# Shaping a minibinder against a STAS/SEC14 domain protein

The starting design is a helical minibinder of 73 residues, modelled with its first two helices against a STAS/SEC14 domain-containing protein from the Parcubacteria group. Every structure and binding effect here is a computed prediction; none comes from an experiment.

Target sequence: MEKEYVYGPVGTVLTDYDGEHLFLVYGRPGKDPKEVREQGLWLADTLDKIHQEHPKNKYKILVDLDKLMLLRLDDVSRGIYREIIKRPYLKKIAISGDALNYTKILPLLIISRFRRSKIRFFLHIADAYKWLKWKTSQ

Starting binder: NGGDDEEDEEYLAQVSKLLVRAAKDLQNPRYREEFEDLVLRLKELAEIEPSIVQAVYDAMSPAQRALYDRVVQ

Predicted structure:
């Protein structure tokens, strides 16, 4: 049974499919650094609410950047996302997008050190599903 | 081979390919600022995965290498 959480200003949607698998699809970020920060804070709060409802669950999250995501993260926004990545209830974080998306999130990946990292980036969303061992069949 | 080390090495190979592709995509002069940002990230990355940075450098155009060398020295 799935629940959707919407950041209304730009239409970003976080979907909780089954209490283990989360899917984040970004809408259009605001043009203003303050709006980018507010979206990041919304995501942090929403993930914490999901965790509070099921405190023993660990989640795998797939983040889809493939469309119009020009993630221009200032230092404040990078800090917000760095703390989200550290959430112990997030077991694996898969990000899918193009090579230019990759360059924008690279600072977050460097901090995570790549080796044995719970965060990985994929050019093809099918590879992200595979790495998360996310079965989407009937 | 057996486990976490093999998975990590396979992932690092994918990271290398992604960054090589990004550098090639950024060869167009209209992406000069994006490439300059990548150079700063490669400087940081060289401290933890120097072999990946070398692979990216080897894939750069001569103009890109000149800029990288000027920034990173």
């Amino acid at each position: 049974m799935e629940k959707e959480y919407v950041y209304g200003p730009v239409g970003t949607v976080l979907t909780d499919y089954d209490g283990e698998h989360l899917f984040l699809v970004y809408g259009r970020p605001g043009k203003d650094p303050k709006e980018v920060r507010e979206q990041g804070l919304w995501l942090a709060d929403t993930l914490d609410k999901i965790h509070q409802e099921h405190p023993k669950n660990k989640y795998k999250i797939l983040v889809d950047l493939d469309k119009l995501m020009l993630l221009r993260l200032d230092d404040v926004s990078r800090g917000i996302y760095r703390e989200i990545i550290k959430r112990p209830y997030l077991k694996k974080i898969a990000i899918s997008g193009d090579a230019l998306n990759y360059t924008k999130i690279l600072p977050l990946l460097i901090i995570s050190r790549f080796r044995r990292s719970k965060i990985r980036f994929f050019l093809h969303i099918a590879d992200a599903y595979k790495w998360l061992k996310w079965k989407t069949s009937q | 081979n057996g486990g976490d080390d093999e998975e990590d090495e396979e992932y690092l190979a994918q990271v290398s390919k992604l960054l090589v592709r990004a550098a090639k995509d950024l060869q167009n002069p209209r992406y000069r600022e994006e490439f300059e940002d990548l150079v700063l990230r490669l400087k940081e990355l060289a401290e933890i995965e120097p072999s990946i940075v070398q692979a990216v450098y080897d894939a750069m155009s001569p103009a890109q290498r000149a800029l990288y060398d000027r920034v990173v020295q």

Binder helix 1 begins with acidic residues that pair with the target's R115, R116 and R120, then runs across target F114, F121, L123 and Y102 toward A99 and L100. Helix 2 covers target L106, P107, I110 and F114. Each mutant is built from, and compared with, the current lead. Swaps always name binder residues.

## Along the two helices

Q: Binder L45, in helix 2, rests on target I110 and F114, while E7 and E34 only graze target R120 and K104. What do E7L, E34Q and L45Y do?

A: The mutant comes out behind in the prediction. It has no reliable pose, so its contacts are unknown. Tyrosine may be too bulky here, but three simultaneous swaps leave the cause open.

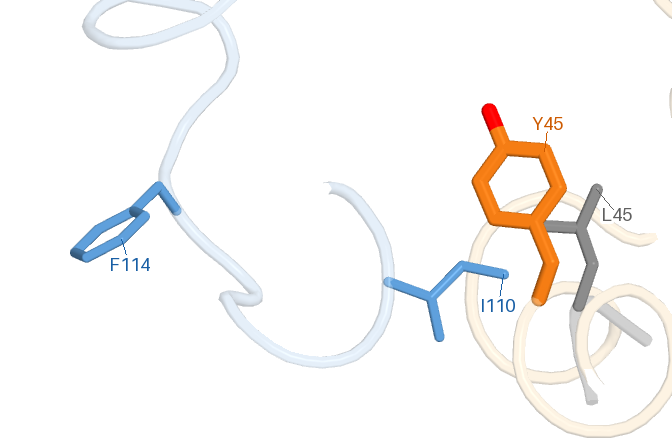
L45Y beside target I110 and F114, with the old side chain gray, the new one orange and target residues blue. Here and below, any dashes link polar atoms that lie close in one sampled model; a bond that most other predictions lack is treated as absent in the text.

Q: D25, late in helix 1, brushes target A99. What comes of D25L?

A: It is predicted to be tolerated, with essentially no change, and the starting design remains the current lead. The pose is too uncertain to show what the leucine touches.

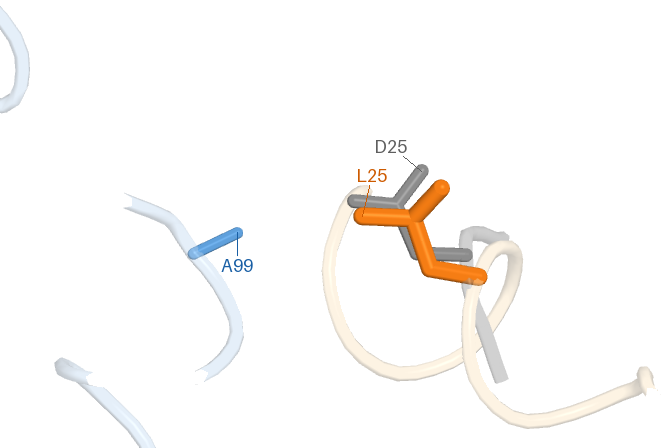
D25L beside target A99.

Q: Q14 and R21 in helix 1 and D37 in helix 2 lightly touch target F122, A99 and K104, respectively. How do Q14E, R21P and D37S fare?

A: Predicted affinity decreases, and no dependable pose emerges. Proline lacks the backbone NH that a helix needs for hydrogen bonding, making R21P a plausible but unproven cause.

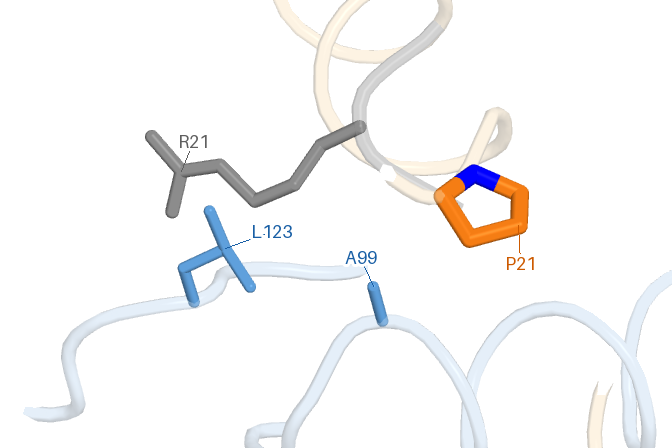
R21P near target A99 and L123, with the mutant laid onto the earlier pose.

Q: L18, midway along helix 1, nestles against target Y102, F121 and L123. What about L18I?

A: This is a predicted gain, and it becomes the current lead. Isoleucine keeps all three partners and adds target A99, while binder D8 gains a salt bridge to target R116. Branching closer to the backbone probably suits the shape of this hydrophobic patch.

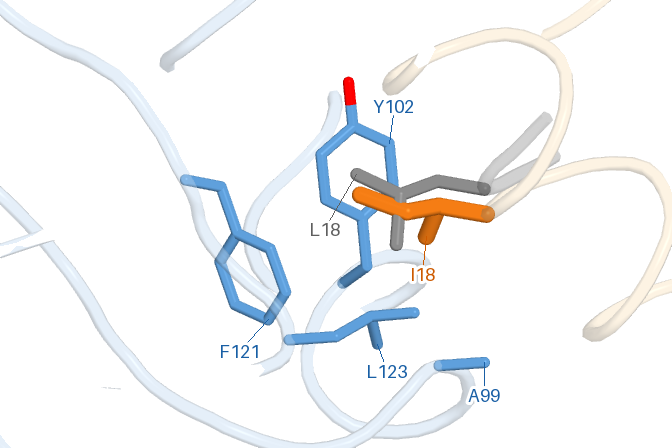
L18I among target A99, Y102, F121 and L123.

Q: R21 now lies against target A99, and L45 against I110 and F114. What follows from R21G with L45E?

A: A predicted loss follows, with no trustworthy pose. Glycine tends to loosen helices, and glutamate would put a charge against nonpolar side chains. Either could be responsible.

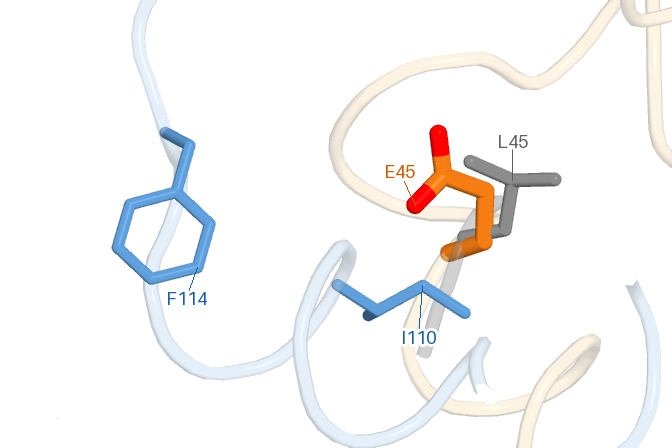
L45E beside target I110 and F114.

## The arginine cluster and the neighbouring strand

Q: D8 touches target R115, hydrogen-bonds to the backbone of R116, and forms salt bridges with R116 and R120. V15 contacts target Y102 and F114, and E33 grazes R72. What do D8W, V15I and E33Q do?

A: Predicted affinity decreases sharply, and the binder cannot be placed with confidence. Tryptophan cannot form those salt bridges, a likely cost, though the other swaps may contribute.

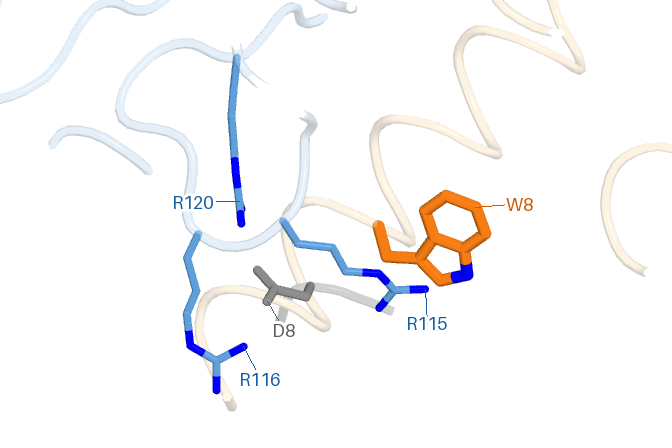
D8W near target R115, R116 and R120, with the mutant laid onto the earlier pose.

Q: D8 still sits among those arginines, Q14 skims target F122, and S16 has no lasting target contact. What about D8E, Q14Y and S16V?

A: The mutant comes out far ahead in the prediction, and all three swaps carry forward. E8 keeps both salt bridges but gives up the other contacts. Y14 lies on target F122 and hydrogen-bonds to D127 and the backbone of L123, while V16 stays off the target. Elsewhere, binder Y11, L38 and E49 pick up target F122, T103 and F114, respectively. Tyrosine's pairing of a ring with a hydroxyl is an appealing explanation, but no swap is tested alone.

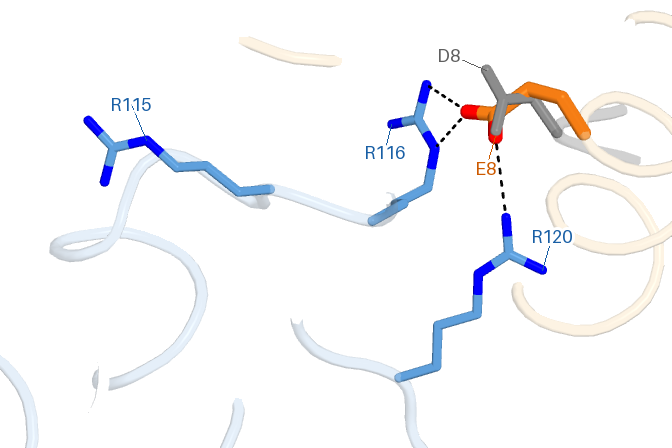
D8E beside target R115, R116 and R120.

Q: E7 forms a salt bridge with target R120, L12 leans on R116, and Y14 holds F122, L123 and D127. How do E7D, L12F and Y14F fare?

A: They bring a large predicted loss. The binder shifts: D7 makes a backbone hydrogen bond with target R116, F12 finds no stable partner, and E8 loses both salt bridges. F14 contacts target F121 and F122 but lacks the hydroxyl. That missing group and the shorter acid at position 7 may both loosen the anchoring.

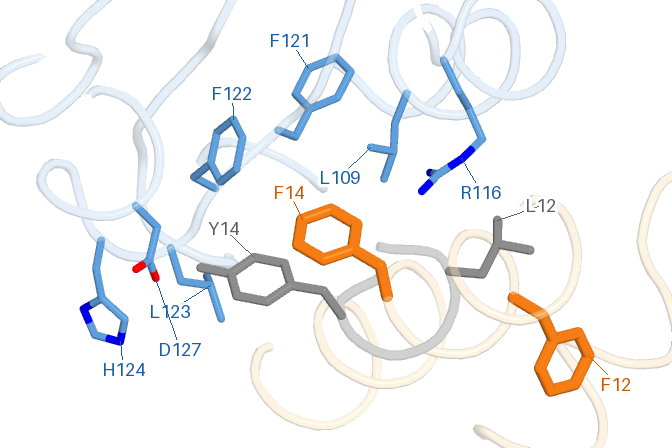
Y14F and L12F with target L109, R116, F121, F122, L123, H124 and D127.

## The hydrophobic face and its polar rim

Q: I18 sits against target A99, Y102, F121 and L123, A22 against A99, and L45 against I110 and F114. What do I18V, A22M and L45R do?

A: The set is predicted to be severely damaging and gives no reliable pose. Valine may underfill its patch, methionine may crowd a close approach, and arginine brings charge to a nonpolar surface. These possibilities cannot be separated.

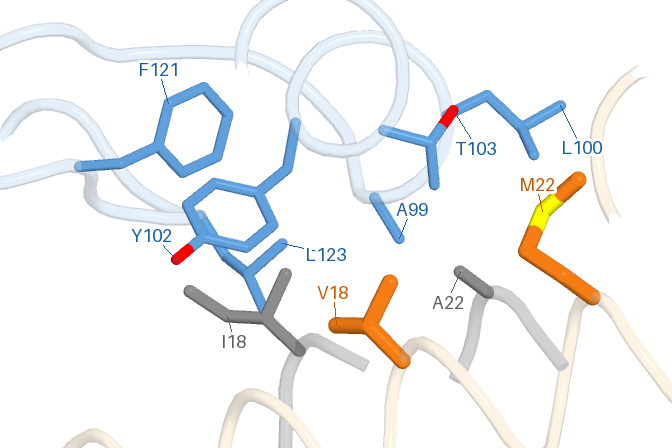
I18V and A22M near target A99, L100, Y102, T103, F121 and L123, with the mutant laid onto the earlier pose.

Q: Y14 lies on target F122 with its hydrogen bonds in place, V15 touches F114, and L45 touches I110 and F114. What about Y14R, V15E and L45V?

A: Predicted affinity decreases steeply. R14 hardly reaches target F122, and V45 contacts L106 and I110 but not F114. E15 hydrogen-bonds to target Y102 and pairs with R113 and R116, while binder E8 loses R120. The new polar contacts apparently cannot repay what is lost.

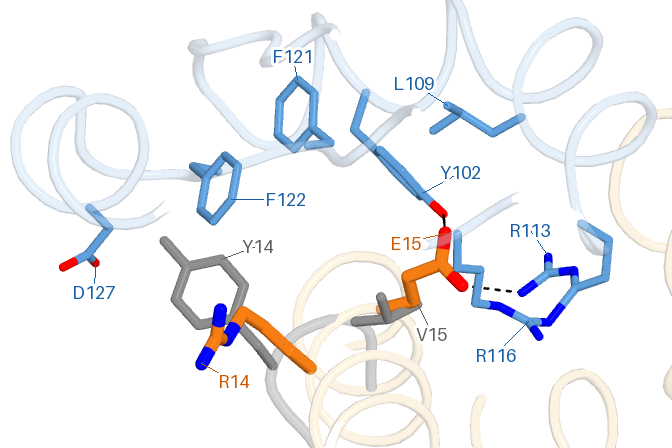
Y14R and V15E with target Y102, L109, R113, R116, F121, F122 and D127.

Q: Y14 engages target F122, L123 and D127, and I18 fills the adjoining patch. What comes of Y14E with the reversion I18L?

A: This mutant falls far behind in the prediction. E14 makes no lasting contact. L18 keeps the same partners, but binder A22, L26 and L38 lose their hold on target A99, L100 and T103. Losing the ring probably hurts, and the reversion undoes an earlier predicted gain.

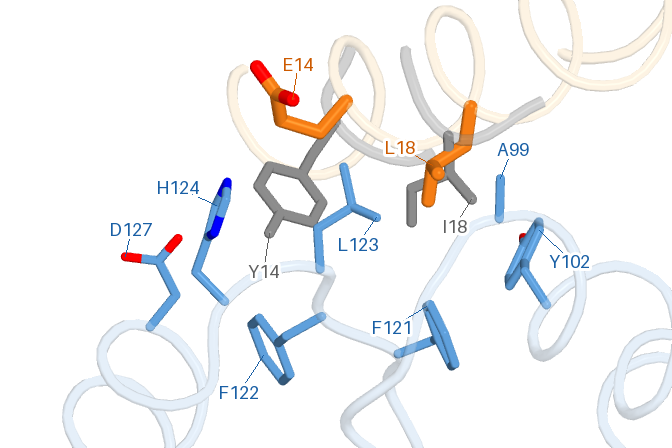
I18L and Y14E with target A99, Y102, F121, F122, L123, H124 and D127.

Q: Y11, in helix 1, lies against target R116, R120 and F122 and hydrogen-bonds to the backbone of F121. What does Y11W do?

A: This single swap causes a large predicted loss. The pose moves, with W11 contacting target I110, R113 and R116 and hydrogen-bonding to S112. Binder E7 and E8 both lose target R120. Tyrosine's shape and hydroxyl seem to hold helix 1 in register in a way the larger ring cannot.

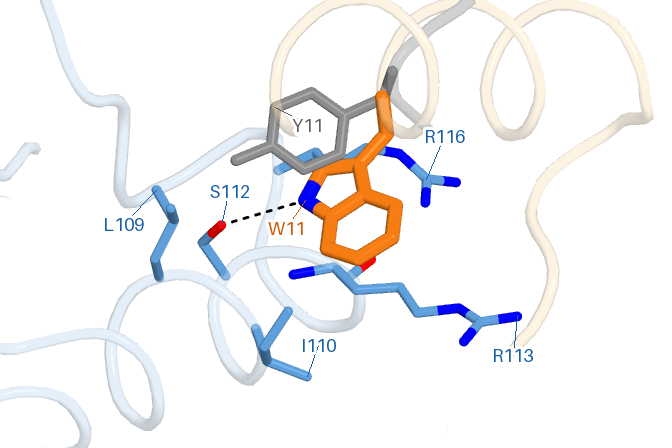
Y11W with target L109, I110, S112, R113 and R116, with the old binder laid onto the new pose.

## Helix 2 and the ends of helix 1

Q: R41, in helix 2, rests on target L106 and P107, and I52, in helix 3, grazes F114. How do R41H and I52V fare?

A: Predicted affinity increases, and this becomes the current lead. H41 keeps the same partners, V52 has no stable target contact, and binder I18 loses target F121. A compact, mostly neutral ring may suit this nonpolar spot, but the contacts do not explain the gain.

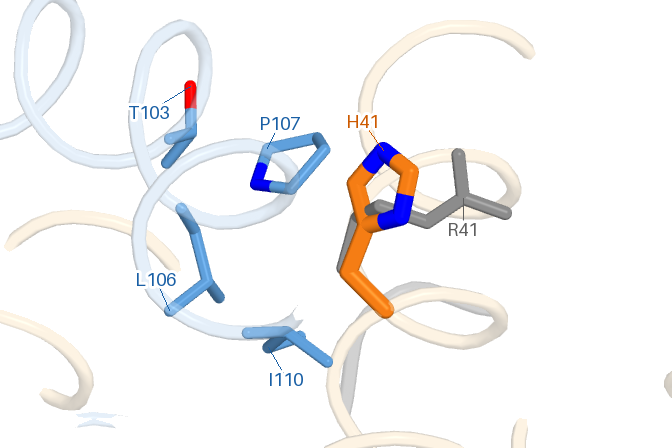
R41H with target T103, L106, P107 and I110.

Q: D25 skims target A99 and L100, while loop residues N28 and Y31 make no lasting target contact. What about D25L, N28S and Y31T?

A: The combination is predicted to be advantageous and is carried forward. L25 settles on target L100, binder I18 regains target F121, and S28 and T31 stay off the interface. Leucine plausibly suits this nonpolar edge. However, D25L alone made no appreciable difference in the starting design, so the loop swaps or the changed background may matter.

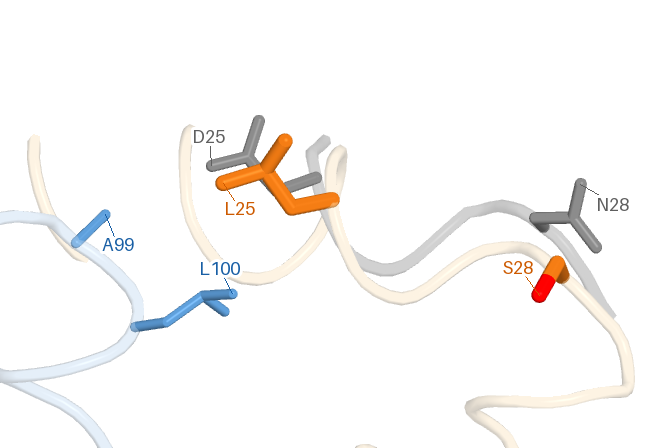
D25L and N28S with target A99 and L100.

Q: E8 pairs with target R116 and R120, Y14 contacts F122 and L123 and hydrogen-bonds to the L123 backbone, and L26 touches L100. What do E8R, Y14L and L26T do?

A: The result is a heavy predicted loss, without a credible pose. Arginine would face like charges, leucine lacks tyrosine's ring and hydroxyl, and threonine offers less nonpolar surface. All three may contribute.

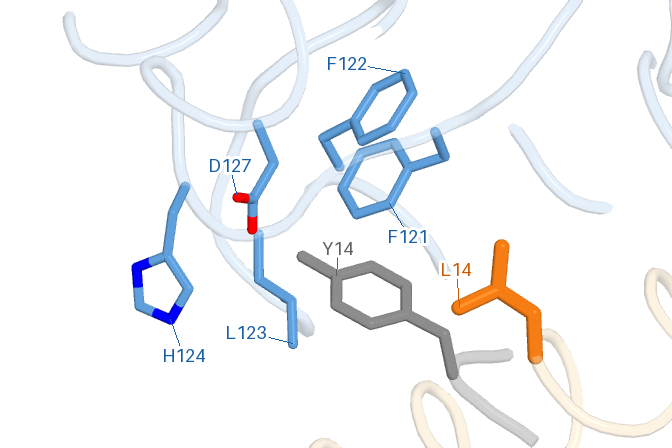
Y14L with target F121, F122, L123, H124 and D127.

Q: Y11 still contacts target R116, R120 and F122 and the F121 backbone, while V39, in helix 2, has no lasting target contact. What follows from Y11L with V39A?

A: The mutant comes out far behind in the prediction, and its pose is uncertain. Like tryptophan, leucine lacks the hydroxyl, which again points to Y11, though V39A could disturb the binder's own fold.

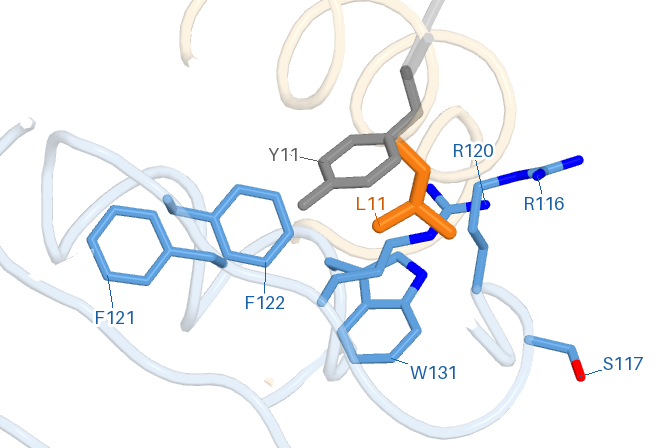
Y11L near target R116, S117, R120, F121, F122 and W131, with the mutant laid onto the earlier pose.

## The whole interface

The best design carries D8E, Q14Y, S16V, L18I, D25L, N28S, Y31T, R41H and I52V. It comes out far ahead of the start in the prediction, with a confidently modelled interface.

Final binder: NGGDDEEEEEYLAYVVKILVRAAKLLQSPRTREEFEDLVLHLKELAEIEPSVVQAVYDAMSPAQRALYDRVVQ

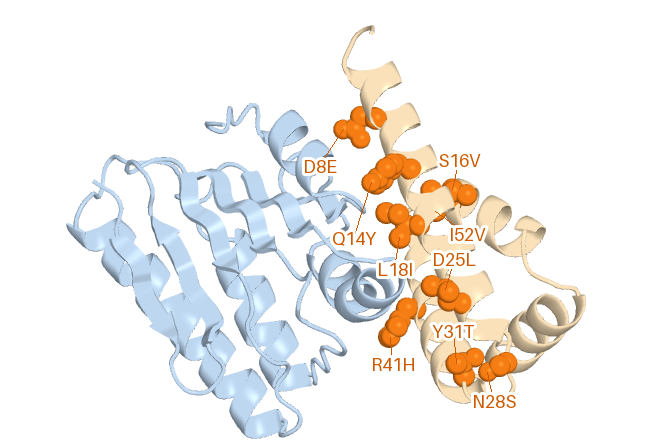
The final complex, with the target pale blue, the binder pale orange and side chains that differ from the start as orange spheres.

The predictions favor glutamates at binder positions 7 and 8, facing target R116 and R120, and tyrosines at 11 and 14, which lie on target F122 and hydrogen-bond to the backbone of F121 and L123. They also favor a nonpolar stripe: binder V15 on target Y102 and F114, I18 among A99, Y102, F121 and L123, a small A22 by A99, and leucines at 25 and 26 on L100. On helix 2, binder H41 covers target L106 and P107, while L45 and I48 cover I110 and F114.

They disfavor replacing either tyrosine, removing the negative charge at position 8, putting charge at 15 or 45, and placing proline or glycine at 21. Only L18I and Y11W show a clear effect on their own; the other preferences are inferred from contacts and combined swaps.